Side-chain swaps in a minibinder for a bacterial sulfur carrier protein

The target is the bacterial molybdopterin synthase sulfur carrier subunit.

Target sequence: MGLNLIKVKVYSILTLKKILGQREFEVSIPPGSTVKDLLFWMINKWGDKLTRHLFTPGSNSLLPHIRLMVNGRSIEFLNGVETILQDGDEFLMLPIVSGG

Starting binder: MKKKKKASKKAQLLKERRQFRAFIRDIFGELTGMSEEEAEEVSEALLQQLKSSGADQYFIEYLERKRREFREKRRAQ

Folding the sequences together gives this model.
């Protein structure tokens, strides 16, 4: 736990917005937290109903249709789920069905 | 030394633009399989995040153009 928390604005759409009950919200997490840490923070808050929509059953692997953006950039062009978040960052979760 | 550093920054900017364009084209490819309402929600969310995070105007204009092209293509169906 850091001395000062960073604030990350989280945006959700489509099915995720329905599950979370809101389009946007703010999360306070320790400095140095990653996207992975933010995801687990959200899972601890919303529990199984969110977990089933983000992760494959019984694992910490994101479902393949979940796209994650930080400040308008896909995390695949950053450090993936290990991308370090900064105060004021904006996080967008896109549950886009990719062909399957 | 300074010239190499400057060229490296320009190369990184161009790489980021290429990555963004490829990503957006991939997203819009997936949107063709979604309802019009859902597709609009996705592209709107992307645009809003670019604007609110202060993204380079290049990215905003590219996405706006792709949104217009997508709408036109869909209406021509």
């Amino acid at each position: 736990m850091g001395l000062n928390l960073i604030k990350v604005k989280v945006y959700s759409i489509l099915t995720l917005k329905k599950i979370l009950g809101q389009r946007e919200f703010e999360v306070s997490i320790p400095p140095g937290s990653t996207v992975k840490d933010l995801l687990f923070w959200m899972i601890n808050k919303w529990g199984d109903k969110l977990t089933r929509h983000l992760f494959t059953p019984g694992s910490n692997s994101l479902l393949p249709h979940i796209r994650l953006m930080v400040n308008g950039r896909s995390i695949e062009f950053l450090n993936g789920v290990e991308t370090i978040l900064q105060d004021g960052d904006e996080f967008l979760m896109l549950p886009i069905v990719s062909g399957g | 030394m300074k010239k190499k550093k400057k060229a490296s920054k320009k190369a990184q900017l161009l790489k980021e633009r290429r990555q963004f364009r490829a990503f957006i084209r991939d997203i819009f490819g997936e949107l063709t399989g979604m309802s019009e309402e859902e597709a609009e929600e996705v592209s709107e969310a992307l645009l809003q995040q670019l604007k609110s995070s202060g993204a380079d105007q290049y990215f905003i204009e590219y996405l706006e153009r792709k949104r217009r092209e997508f709408r036109e293509k869909r209406r021509a169906q």

None of these binders has been made or assayed, and all structures and effects on binding are computed predictions.

Mutant 1 combines p.Glu16Arg and p.Ser53Val. Binder Glu16 forms a salt bridge with target Arg73, while Ser53 rests on target Asn71 and hydrogen-bonds to its backbone. Predicted affinity is higher, and this mutant becomes the current lead. Val53 gives up the hydrogen bond but packs against both Asn71 and Glu90 of the target. Arg16 still touches Arg73, now placing like charges together. Better packing at 53 may outweigh that repulsion, though neither swap is tested alone.

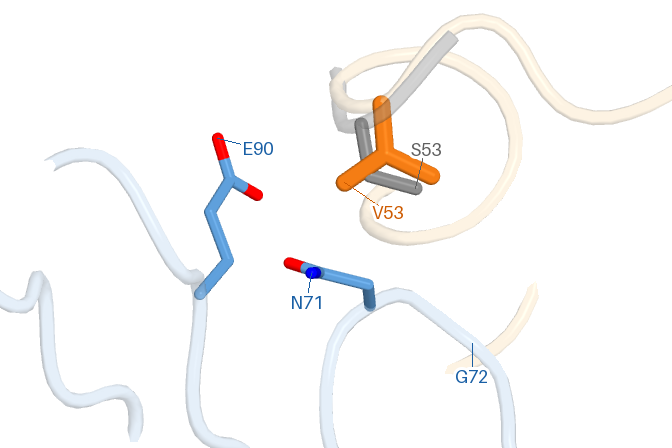
The p.Ser53Val swap beside target Asn71, Gly72 and Glu90, with the old side chain gray, the new one orange and target residues blue. Dashes in these pictures mark polar contacts in a single prediction; the text follows the consensus of the predictions, so the two can differ.

Mutant 2 adds p.Phe23His, p.Gly33Tyr and p.Ala45Glu to the current lead. Binder Phe23 lies on target Met69 and Ser74, Gly33 makes a backbone hydrogen bond with target Gly99, and Ala45 touches target Ile13 and Leu92. The swaps are expected to reduce affinity sharply and are dropped. No reliable bound arrangement emerges, so any explanation is tentative: polar histidine and charged glutamate may suit these largely nonpolar surroundings poorly.

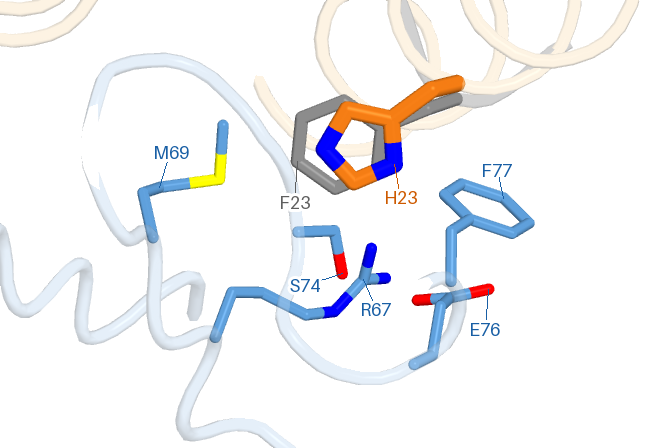
The p.Phe23His swap, overlaid on the earlier pose, near target Arg67, Met69, Ser74 and Phe77.

Mutant 3 carries p.Val42Leu, p.Ala45Ser and p.Ser52Asn. Binder Val42 contacts target Ile13 and Ile96, Ala45 contacts Ile13 and Leu92, and Ser52 hydrogen-bonds to Glu90. Predicted affinity is much lower. Yet Leu42 also reaches target Leu14 and Leu94, Ser45 keeps alanine's partners, and Asn52 adds a hydrogen bond to target Tyr11, while binder Ile27 loses target Arg67. The contacts do not readily explain so large a drop.

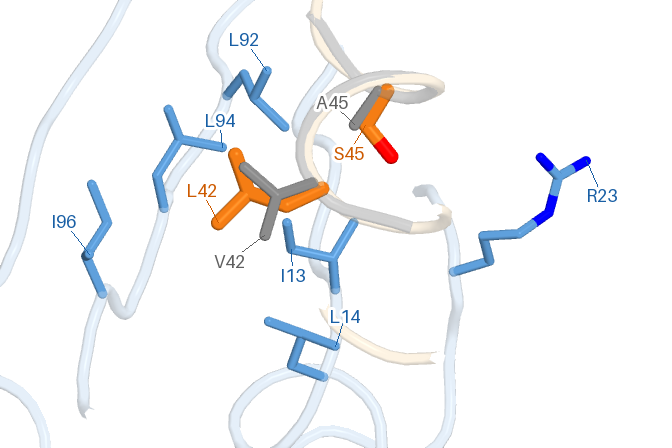
The p.Val42Leu and p.Ala45Ser swaps with target Ile13, Leu14, Leu92, Leu94 and Ile96.

Mutant 4 introduces p.Asp26Asn, p.Glu41Lys and p.Leu50Ala. Binder Asp26 and Glu41 form salt bridges with target Arg67 and Lys17, respectively. Glu41 also packs on target Ile13 and Leu14 and hydrogen-bonds to the Leu14 backbone, and Leu50 touches target Gly72. The set is predicted to be severely damaging, and the binder cannot be placed with confidence. Neutralizing one acid and reversing the charge of the other would remove both salt bridges, a plausible cause.

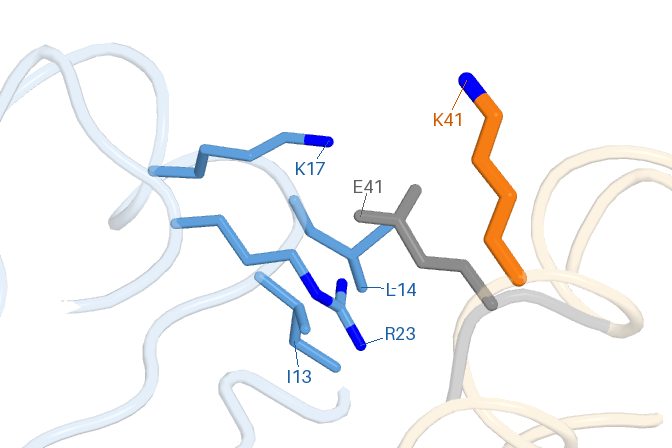
The p.Glu41Lys swap, overlaid on the earlier pose, near target Ile13, Leu14, Lys17 and Arg23.

Mutant 5 brings p.Glu30Asn, p.Leu46Ile and p.Gln49Phe. Binder Glu30 touches target Ile96 and hydrogen-bonds to Ser98, and Leu46 contacts target Met69 and Leu94. Gln49 lies against target Asn71, Gly72, Glu90 and Leu92, hydrogen-bonding to the backbones of Gly72 and Glu90. These swaps are expected to enhance affinity, and all three pass into the current lead.

Phe49 loses the hydrogen bonds but keeps those neighbors and extends to target Tyr11, Met69, Val70 and Phe91. Asn30 keeps its bond to Ser98 and now packs against it, whereas Ile46 retains only Leu94. Elsewhere, binder Phe23 gains target Arg67 and Ser52 bonds to Tyr11, while Gly33 loses its bond to Gly99 and Ala45 leaves Leu92. The ring's broad coverage may help, but the gain belongs to the set.

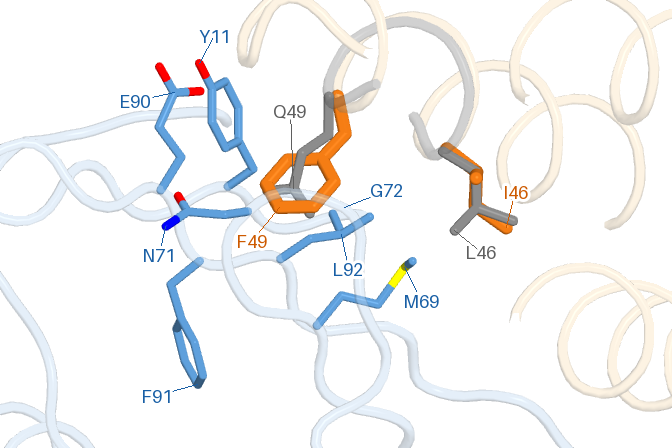
The p.Gln49Phe and p.Leu46Ile swaps among target Tyr11, Met69, Asn71, Gly72, Glu90, Phe91 and Leu92.

Mutant 6 pairs p.Ala22Ile with p.Phe49Arg. Binder Ala22 has no persistent target contact, and Phe49 covers the patch just described. The pair is predicted to be tolerated, with no real gain, so the current lead stays. Ile22 reaches target Phe77. Arg49 packs only on target Tyr11 and Leu92 but forms a salt bridge with Glu90. Binder Ala45 and Ile46 regain Leu92 and Met69, respectively, while Asn30 stops packing on Ser98 and Ser52 loses its bond to Tyr11. The charge pair may make up for the missing ring.

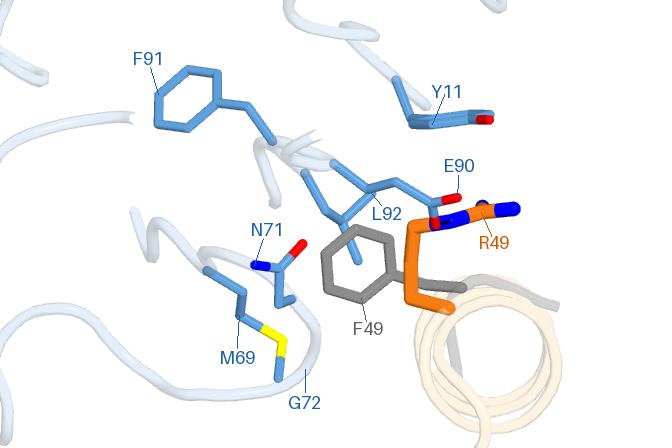
The p.Phe49Arg swap near target Tyr11, Met69, Glu90 and Leu92.

Mutant 7 consists of p.Phe20Ile, p.Val42Phe and p.Phe49Tyr. Binder Phe20 only grazes target Gly72, Val42 sits on Ile13 and Ile96, and Phe49 spans the patch around Gly72 and Leu92. Predicted affinity falls steeply. Ile20 makes no lasting contact, Phe42 trades Ile96 for Leu14 and Leu94, and Tyr49 packs less widely but hydrogen-bonds to the target backbone at Asn71, Gly72 and Glu90. Binder Phe59 gains Met69, but Arg16, Ile27 and Glu38 all lose packing. As in mutant 3, position 42 grows and Ile27 leaves target Arg67, so extra bulk there may shift the binder.

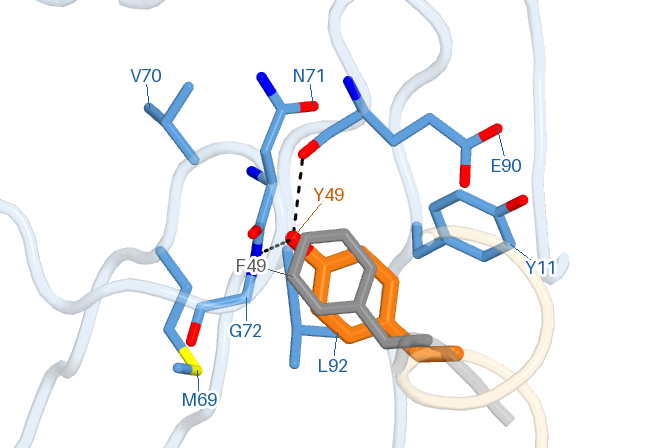
The p.Phe49Tyr swap with target Tyr11, Met69, Asn71, Gly72, Glu90 and Leu92.

Mutant 8 joins p.Glu38Asp to p.Phe49Arg. Binder Glu38 leans on target Leu14, and Phe49 on the Tyr11 and Leu92 patch. Predicted affinity is essentially unchanged, and neither swap is kept. Asp38 still reaches Leu14, and Arg49 again pairs with target Glu90. Arginine therefore seems not to need Ile22 to hold its ground.

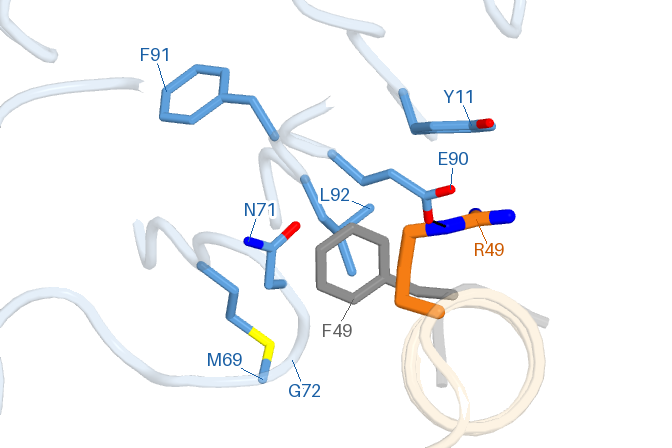
The p.Phe49Arg swap among target Tyr11, Gly72, Glu90 and Leu92.

Mutant 9 has p.Ser35Thr and p.Phe49Arg. Binder Ser35 is a loop residue with no regular target partner, while Phe49 packs broadly. The combination is predicted to be neutral and is set aside. Thr35 also stays off the target, making this a fairly direct comparison at 49: arginine's salt bridge to target Glu90 appears worth about as much as phenylalanine's wider packing.

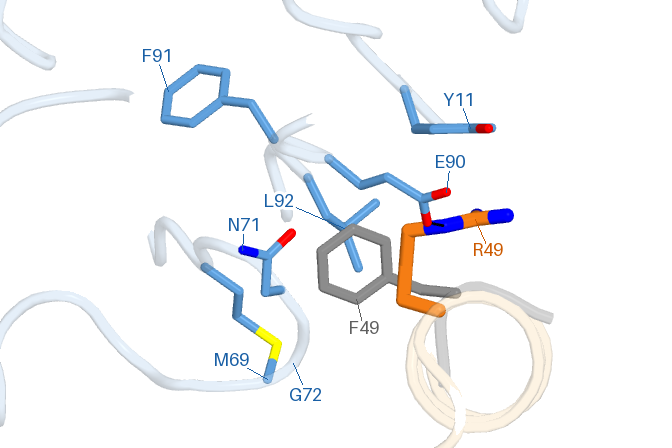
The p.Phe49Arg swap beside target Tyr11, Glu90, Phe91 and Leu92.

Mutant 10 combines p.Met1Pro, p.Lys3Gln and p.Phe49Arg. Unlike Phe49 on its target patch, binder Met1 and Lys3 have no stable contacts. Little change in affinity is expected, and the current lead stands. Pro1 and Gln3 remain uninvolved, and Arg49 repeats its earlier contacts, suggesting that the binder's N-terminus contributes little.

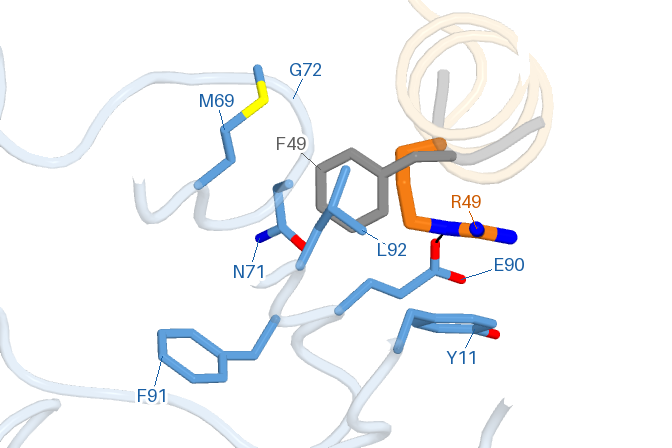
The p.Phe49Arg swap with target Tyr11, Asn71, Glu90 and Leu92.

Mutant 11 carries p.Phe20Leu, p.Phe49Leu and p.Val53Ile. Binder Phe20 brushes target Gly72, Phe49 covers the surrounding patch, and Val53 contacts target Asn71 and Glu90. Although every swap is hydrophobic for hydrophobic, predicted affinity is far lower, and no dependable complex is modelled. Leucine at 49 offers neither a ring nor a charge, which may matter, but either other swap could be responsible.

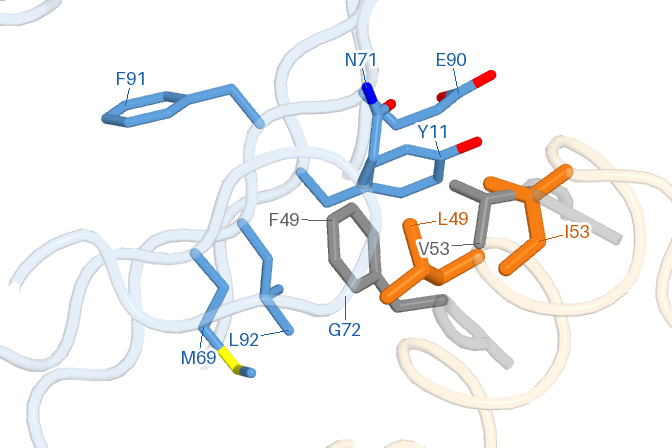
The p.Phe49Leu and p.Val53Ile swaps near target Tyr11, Asn71, Gly72, Glu90 and Leu92.

Mutant 12 pairs p.Lys4Glu with p.Glu38Asp. Binder Lys4 has no consistent contact, and Glu38 touches target Leu14. The pair is predicted to be tolerated but does not displace the current lead. Glu4 finds no partner and Asp38 preserves the Leu14 contact, so a shorter acid apparently suffices at 38.

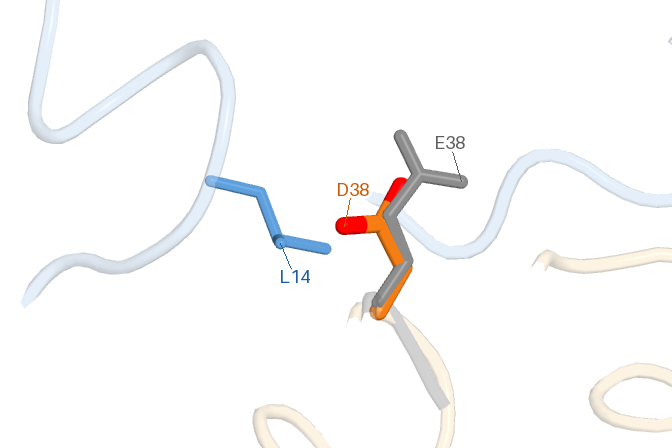
The p.Glu38Asp swap next to target Leu14.

Mutant 13 introduces p.Gln19Tyr and p.Glu41Tyr. Binder Gln19 rests on target Phe77, and Glu41 engages target Ile13, Leu14 and Lys17. A large reduction in affinity is expected, with the binding mode left uncertain. Tyrosine cannot form a salt bridge with Lys17, which echoes mutant 4, though the added bulk at 19 may also interfere.

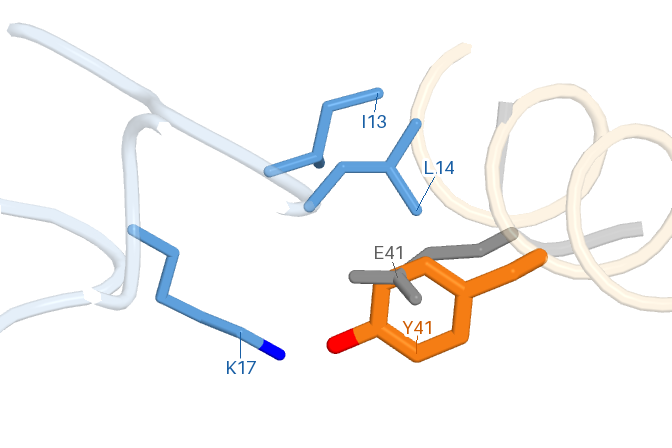
The p.Glu41Tyr swap, overlaid on the earlier pose, near target Ile13, Leu14 and Lys17.

Mutant 14 makes p.Gln19Tyr, p.Phe20Tyr and p.Phe23Tyr in the binder's first helix. Gln19 touches target Phe77, Phe20 skims Gly72, and Phe23 packs against Arg67, Met69 and Ser74. The trio is predicted to be highly damaging and yields no trustworthy placement. As with histidine earlier, a more polar ring at 23 may be unwelcome beside Met69, but Tyr19 is also shared with mutant 13.

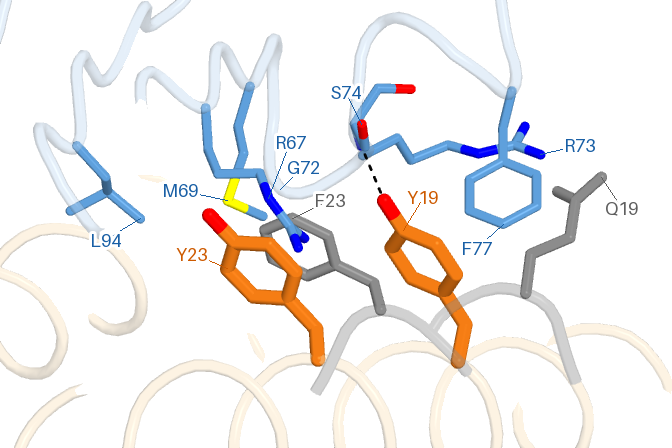
The p.Phe23Tyr and p.Gln19Tyr swaps with target Arg67, Met69, Ser74 and Phe77.

Mutant 15 combines p.Lys4Glu and p.Phe49Arg, replacing a binder residue with no lasting contact and the ring that lies on target Tyr11 and Leu92. Predicted affinity stays about level, and the current lead is retained. Glu4 remains free and Arg49 pairs with target Glu90, presumably the same even trade as before.

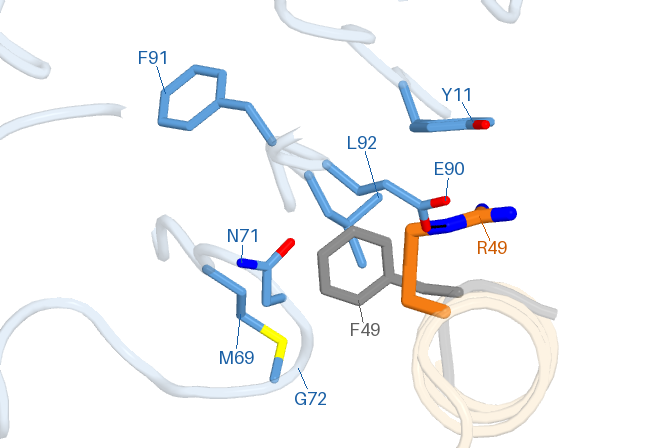
The p.Phe49Arg swap against target Tyr11, Met69, Glu90 and Leu92.

Mutant 16 carries p.Arg16Leu, p.Ser52Thr and p.Val53Ala. Binder Arg16 lies against target Arg73, Ser52 hydrogen-bonds to Tyr11 and Glu90, and Val53 packs on Asn71 and Glu90. Predicted affinity is markedly lower. Leu16 hardly reaches Arg73, Thr52 touches Glu90 without either hydrogen bond, and Ala53 keeps only Asn71. Binder Leu50 settles onto target Gly72, but Glu41 loses its bond to the Leu14 backbone. These losses probably outweigh any relief from charge repulsion at 16.

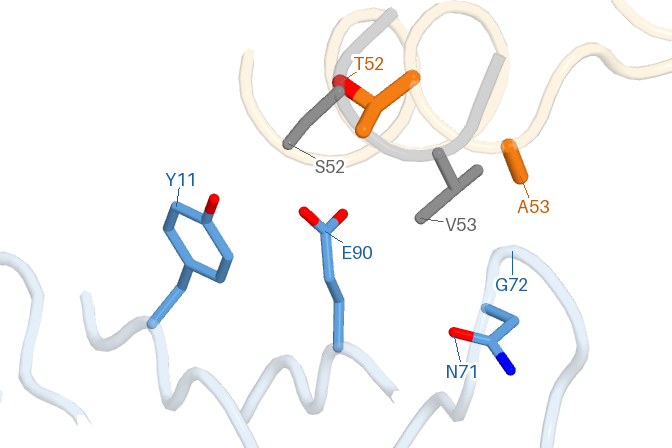
The p.Val53Ala and p.Ser52Thr swaps near target Tyr11, Asn71, Gly72 and Glu90.

Mutant 17 brings p.Ile46Val, p.Leu50Phe and p.Val53Glu. Binder Ile46 contacts target Leu94, Leu50 just reaches Gly72, and Val53 sits on Asn71 and Glu90. The swaps are expected to reduce affinity greatly. Val46 keeps Leu94 and Phe50 packs on target Met69 and Gly72, while binder Val42 gains Leu14 and Phe49 loses Val70. Glu53 still touches Asn71 but puts a negative charge beside target Glu90, a likely contributor to the loss.

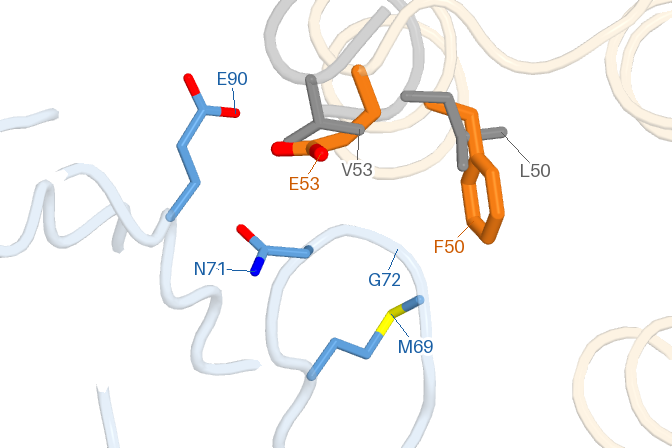
The p.Val53Glu and p.Leu50Phe swaps with target Met69, Asn71, Gly72 and Glu90.

Mutant 18 consists of p.Arg16Trp, p.Glu38Met and p.Glu41Tyr. Binder Arg16 touches target Arg73, Glu38 touches Leu14, and Glu41 bonds to Lys17 and the Leu14 backbone. The set is predicted to be very damaging, and no convincing complex results. Every mutant lacking Glu41 behaves this way, which suggests that this acid is an anchor, although it is never swapped alone.

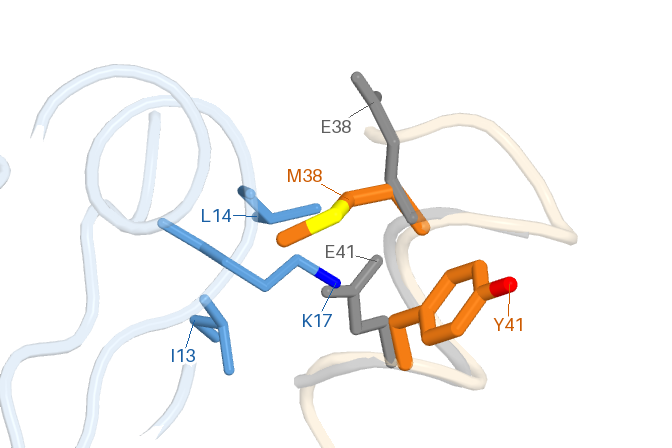
The p.Glu41Tyr and p.Glu38Met swaps, overlaid on the earlier pose, near target Ile13, Leu14 and Lys17.

The best design overall is mutant 5, which differs from the start by p.Glu16Arg, p.Glu30Asn, p.Leu46Ile, p.Gln49Phe and p.Ser53Val. Its predicted affinity is far higher than the starting binder's, and its interface is modelled with confidence.

Final binder: MKKKKKASKKAQLLKRRRQFRAFIRDIFGNLTGMSEEEAEEVSEAILQFLKSVGADQYFIEYLERKRREFREKRRAQ

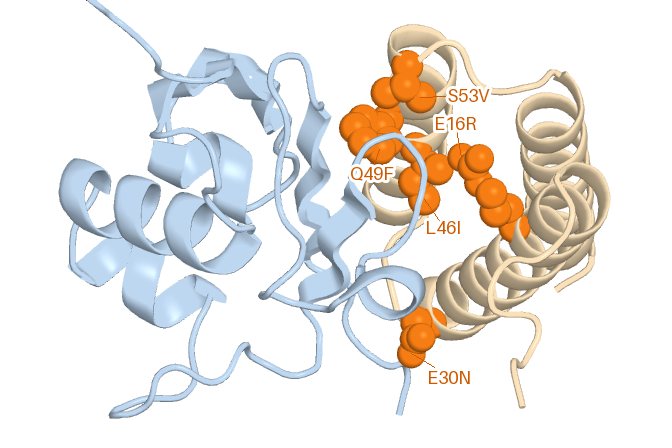
The whole final complex, with the target pale blue, the binder pale orange and side chains that differ from the start as orange spheres.

For this target, the predictions favor a nonpolar center with well-matched polar edges. On the binder's first helix, that means Phe23 against target Met69, Ile27 and Asn30 against Ile96, and Asp26 opposite Arg67. On the second, it means Glu41 opposite target Lys17, compact Val42 and Ala45 against Ile13, and Ile46 on Leu94. Binder position 49 takes either phenylalanine for broad packing or arginine to pair with target Glu90, supported by hydrogen-bonding Ser52 and neutral, branched Val53. Position 38 accepts either acid, and the swaps tried at 1, 3, 4, 22 and 35 appear to matter little.

The predictions argue against removing the acid at 41, enlarging 42, putting polar groups at 23 or 45, placing tyrosine at 19, replacing Phe20 or Ser52, and setting a negative charge at 53 beside target Glu90. Each of these warnings comes from mutants with several swaps, so it marks a likely risk rather than an isolated cause.